Interviewer: A loop cysteine stands out at this site, part of a typical metal-binding motif. The target is a copper chaperone from Halobacteria, possibly one domain of it: MEQTTLEVDGMACDGCEESVVDALEALSGVSSVTADHESGEVRVEHDEETVDEGTISGTIEDAGYEPAV

Our first template, the design we edit until a better one replaces it, is a 93-residue minibinder: SPPGAPLWISLLREVLRLVKANGEKKFFPLIHMIEELITHIENGELEKARKLLIAMEEYLAKIRPKSDDMRRITERAMEVVERIRREVERIIQ

Designer: That cysteine is the target's C13, which lies against E36 on the binder's second helix. Every structure and outcome here is a computed prediction, not a laboratory measurement.

Interviewer: Does the binder gain or lose affinity with E36N and K62D?

Designer: It is predicted to lose a great deal. In the template, E36 also hydrogen-bonds to the backbone of target D14 and G15, while K62, on helix 3, forms a salt bridge with target D9. Asparagine may be too short and aspartate may repel D9, but this design has no reliable placement to inspect.

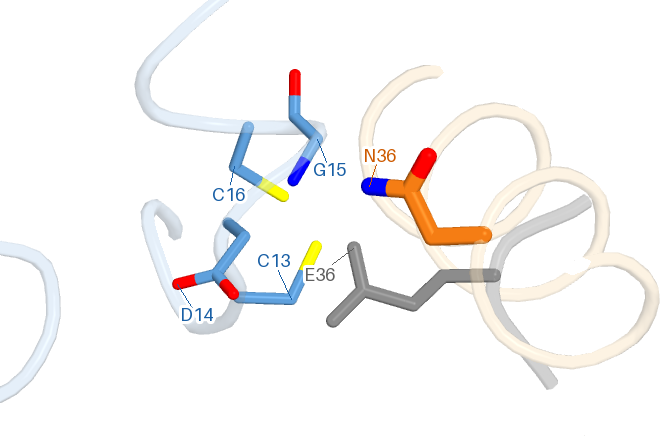
E36N beside target C13, D14, G15 and C16, with the old side chain gray, the new one orange and target residues blue. In every panel, a dashed line is a polar contact in that particular model; only those that persist from model to model count as bonds in the text.

Interviewer: Might E36Q with K51Y bind more poorly?

Designer: Yes, far poorer binding is expected, with no settled pose. Glutamine keeps E36's length without its charge, and tyrosine cannot replace K51's salt bridge from helix 3 to target E38. Either loss could matter.

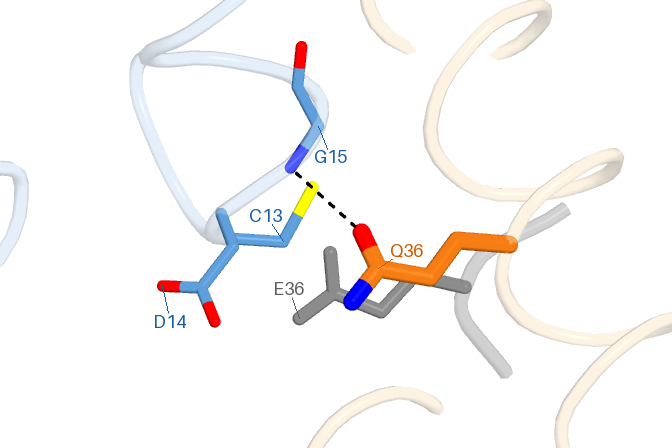
E36Q beside target C13, D14 and G15.

Interviewer: L52A with K62R: keep or toss?

Designer: Toss; predicted binding worsens sharply. L52, on helix 3, only grazes target A12 and C13, and arginine preserves the charge facing target D9. The old contacts don't explain this, and the new ones are uncertain.

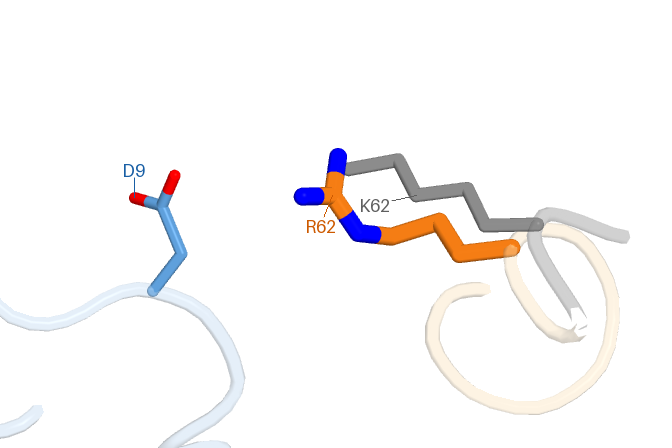
K62R beside target D9.

Interviewer: If we introduce M33L and E36R, should we expect improvement?

Designer: No, expect a decline. M33, on helix 2, rests against target A12 in the template. Leucine reshapes that surface, and arginine probably cannot replace E36's backbone hydrogen bonds, though where this design sits is unclear.

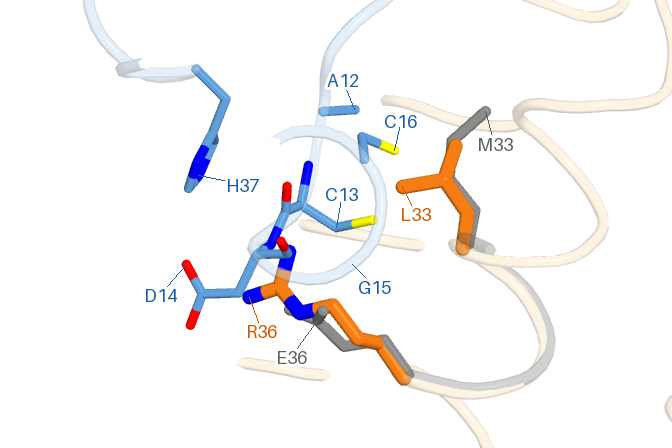
E36R and M33L laid onto the template's pose, near target A12, C13, D14, G15 and C16.

Interviewer: Is the design with K25E and L52Y predicted to be the better binder?

Designer: No, predicted far worse, without a dependable pose. K25, on helix 2, forms a salt bridge with target D62, which glutamate would likely repel. Tyrosine might also crowd target A12 and C13.

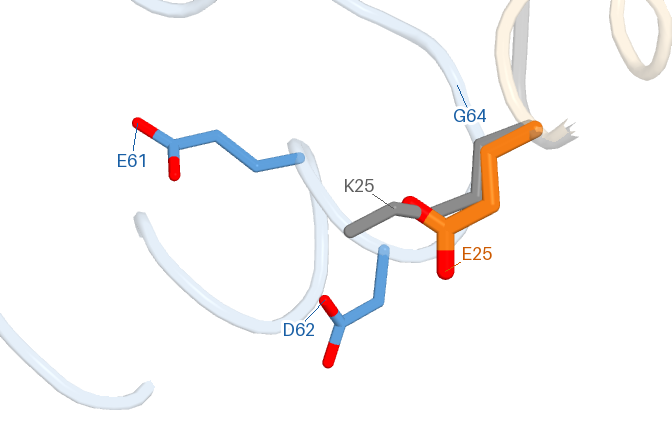
K25E laid onto the template's pose, near target E61, D62 and G64.

Interviewer: Tell me whether K26H with K51N gains or loses affinity.

Designer: It loses predicted affinity, and its placement is uncertain. These lysines pair with target E66 and E38, respectively. Largely neutral replacements presumably suit this acidic surface less well.

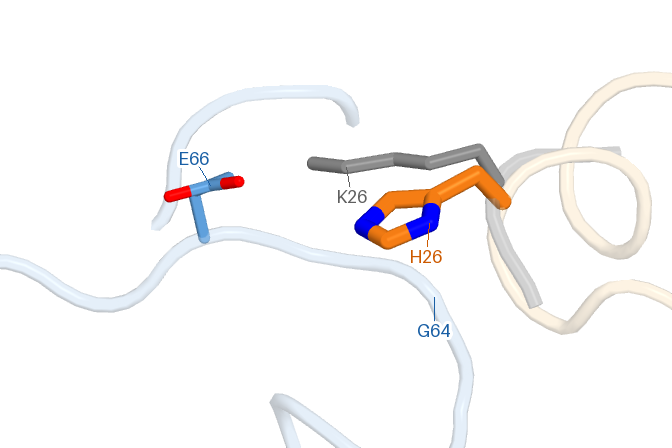
K26H beside target G64 and E66.

Interviewer: Might P29Q with E36H weaken binding?

Designer: Yes, much weaker binding is expected. P29, on helix 2, nestles against target G64 and Y65. The design gives up that compact ring along with E36's carboxylate and finds no convincing fit, so I can't separate the effects.

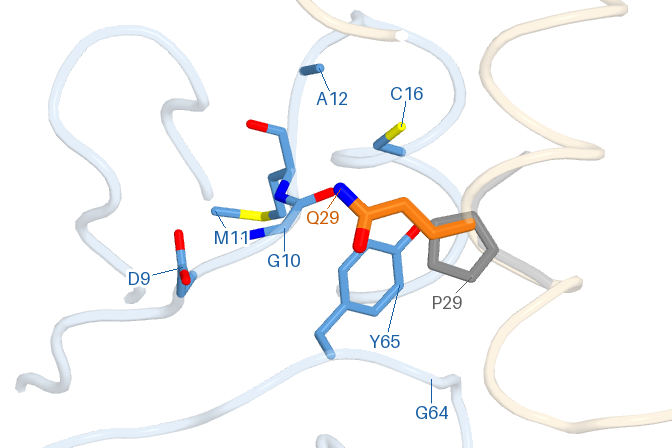
P29Q laid onto the template's pose, near target residues including G10, C16, G64 and Y65.

Interviewer: Y59N: keep or toss?

Designer: Keep; predicted binding improves, making this the template. The tyrosine on helix 3 presses against target G10, whereas asparagine only brushes it. Binder E36 also stops packing against target D14. Perhaps a smaller polar side chain suits the exposed backbone at G10.

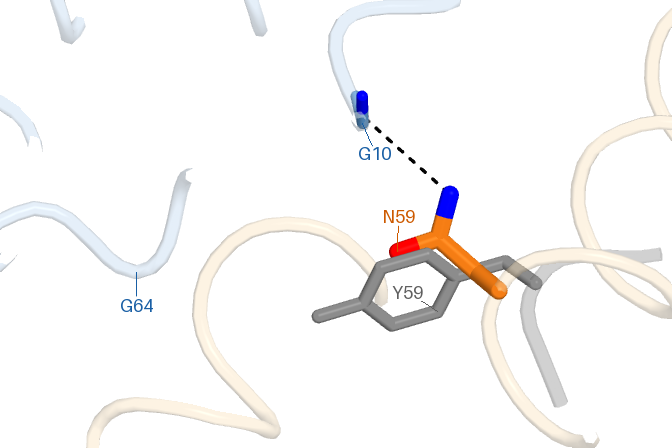
Y59N beside target G10 and G64.

Interviewer: Should we expect I54L to improve the binder?

Designer: No, expect no meaningful change, so I54 stays. Neither side chain at this helix 3 position steadily touches the target. Binder K51 regains its salt bridge with target E38, without evident benefit.

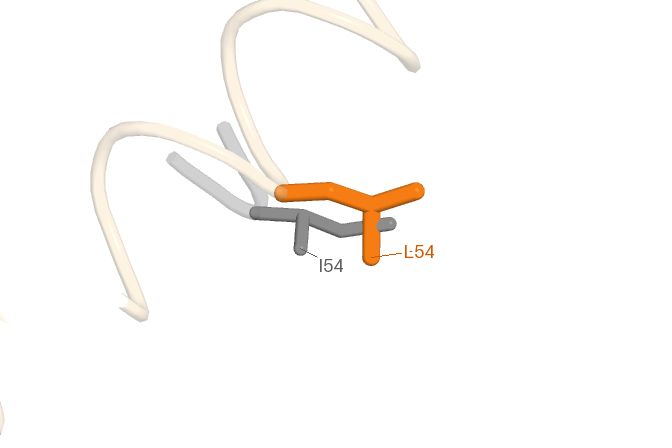
I54L, with no target residue close enough to draw.

Interviewer: Is H32P with E36K predicted to be better?

Designer: No, far worse, with no trustworthy pose. In the template, H32 on helix 2 lies against target G15, C16 and S19, while E36 holds the adjacent backbone. Both change together, so the cause is unclear.

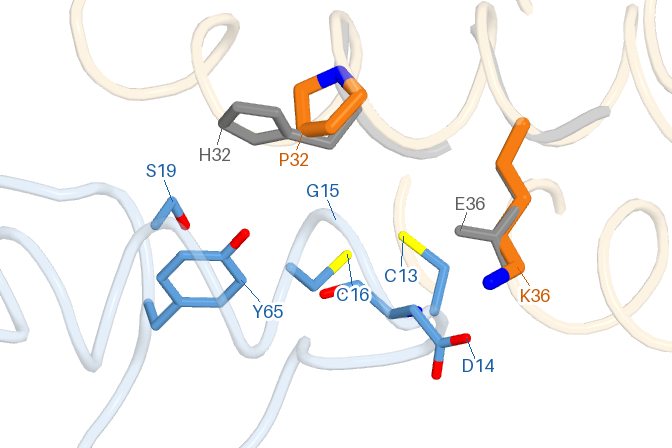
E36K and H32P laid onto the template's pose, near target C13, D14, G15, C16 and S19.

Interviewer: Does V19A with E36K gain or lose affinity?

Designer: It is predicted to lose affinity. Position 19, on helix 1, has no lasting target contact either way. K36 still touches target C13 and gains a salt bridge with D14, but the backbone hydrogen bonds disappear. They may be worth more than the charge pairing, although V19A could contribute.

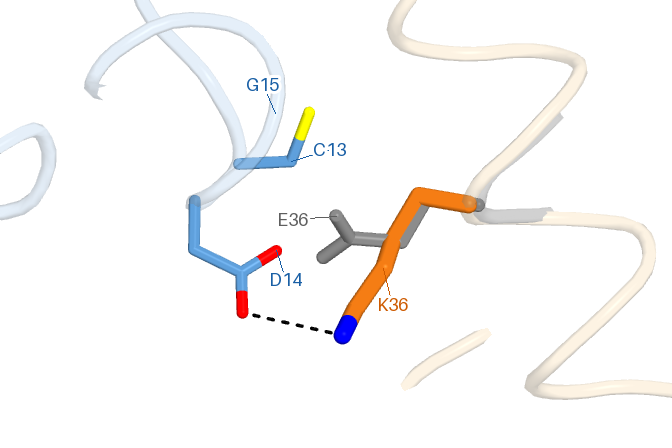
E36K beside target C13, D14 and G15.

Interviewer: Might H32P with E82K bind more poorly?

Designer: No; it is expected to bind far better, and both edits enter the template. P32 keeps contact with target G15 and C16 but leaves S19, and binder M33 now reaches C16. Position 82, on helix 4, stays off the interface. Proline often strains helices, yet its compactness may allow a closer fit here. That is an inference, since neither edit appears alone.

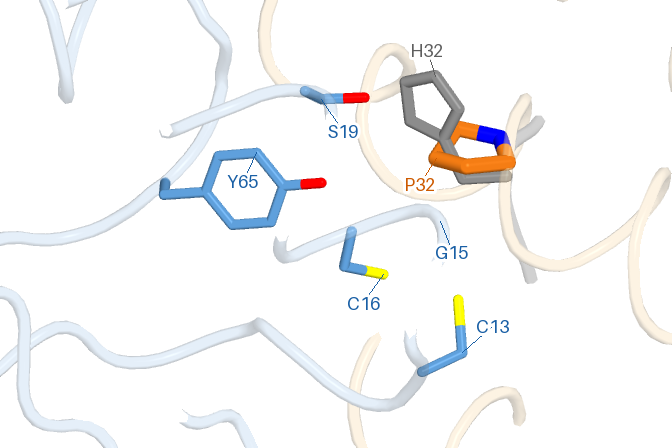
H32P beside target C13, G15, C16, S19 and Y65.

Interviewer: G4E with M33A: keep or toss?

Designer: Keep both; modelled binding improves, giving a new template. Position 4, on helix 1, makes no steady target contact. M33 rests on target A12 and C16, whereas alanine just skims C13 and C16. Meanwhile binder L52, A55 and N59 settle against target C13, A12 and G10, respectively. Removing bulk plausibly lets helix 3 approach.

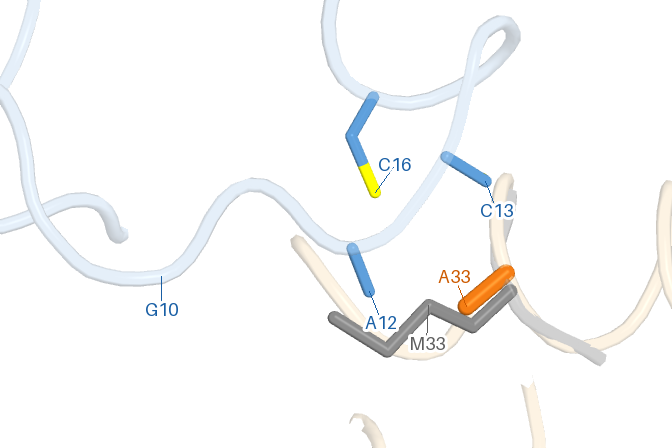
M33A beside target G10, A12, C13 and C16.

Interviewer: If we introduce F28M and L52W, should the binder improve?

Designer: No, expect a steep decline. F28, on helix 2, covers target A63, and L52 fits against target A12 and C13. Tryptophan may be too large, or the phenyl ring may be missed; the new pose is too uncertain to tell.

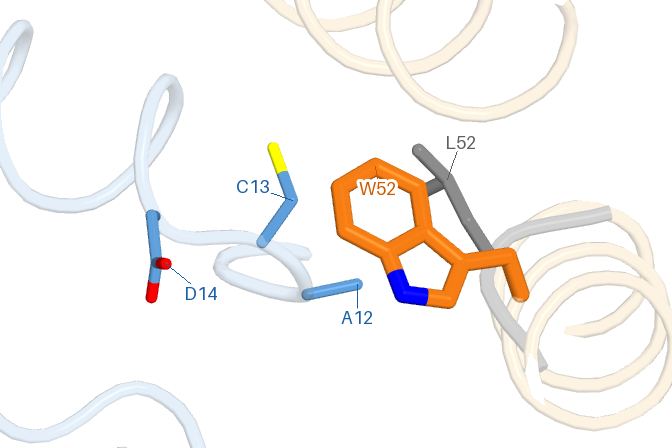
L52W beside target A12, C13 and D14.

Interviewer: Is N59L predicted to be the better binder?

Designer: No, predicted worse. In this template, N59 both touches target G10 and hydrogen-bonds to its backbone. Leucine, similar in size, keeps only the packing, which suggests the hydrogen bond matters.

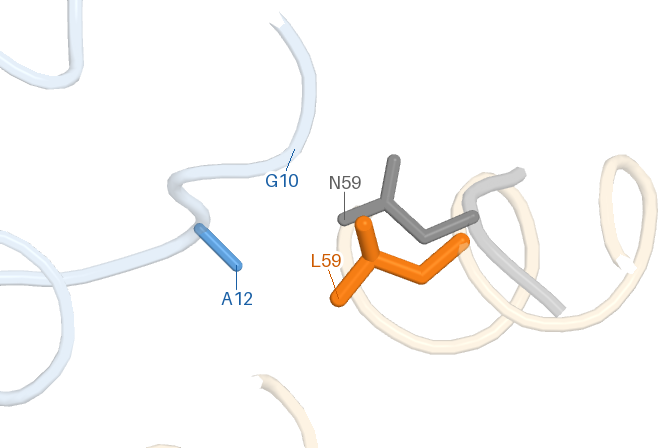
N59L beside target G10 and A12.

Interviewer: Tell me whether P32H with N59Y gains or loses affinity.

Designer: Predicted affinity falls sharply, and no clear pose emerges. Restoring both starting residues returns bulk near target G15, C16 and G10 and removes the hydrogen-bonding amide. That fits a preference for compact side chains there.

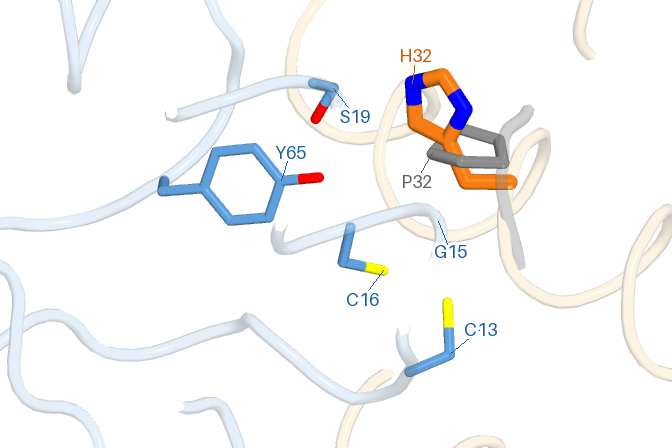
P32H beside target C13, G15, C16, S19 and Y65.

Interviewer: Which design comes out best overall?

Designer: The one carrying G4E, H32P, M33A, Y59N and E82K. Its interface is confidently modelled, and it is predicted to bind far better than the start: SPPEAPLWISLLREVLRLVKANGEKKFFPLIPAIEELITHIENGELEKARKLLIAMEENLAKIRPKSDDMRRITERAMEVVKRIRREVERIIQ

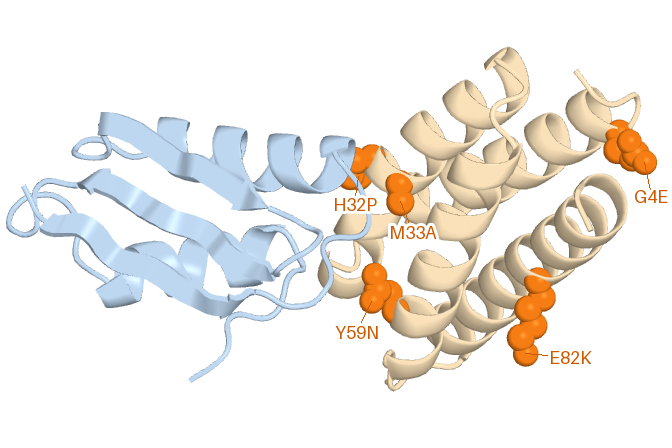
The final complex, with the target pale blue, the binder pale orange and side chains that differ from the start as orange spheres.

Interviewer: What does this target want from a binder?

Designer: The predictions favor compact residues around its cysteine loop: binder P32, A33 and A55, with L52 alongside, while F28 and P29 cover target A63 through Y65. They favor polar side chains that hydrogen-bond to the target's backbone, E36 to D14 and G15 despite the nearby like charge, and N59 to G10. Binder K25, K26, K51 and K62 complement target D62, E66, E38 and D9, respectively.

They argue against replacing E36 or those lysines, or putting large aromatics at 52, though that evidence comes from paired edits. At binder position 59, single edits favor a small hydrogen-bonding side chain over a bulky or purely hydrophobic one.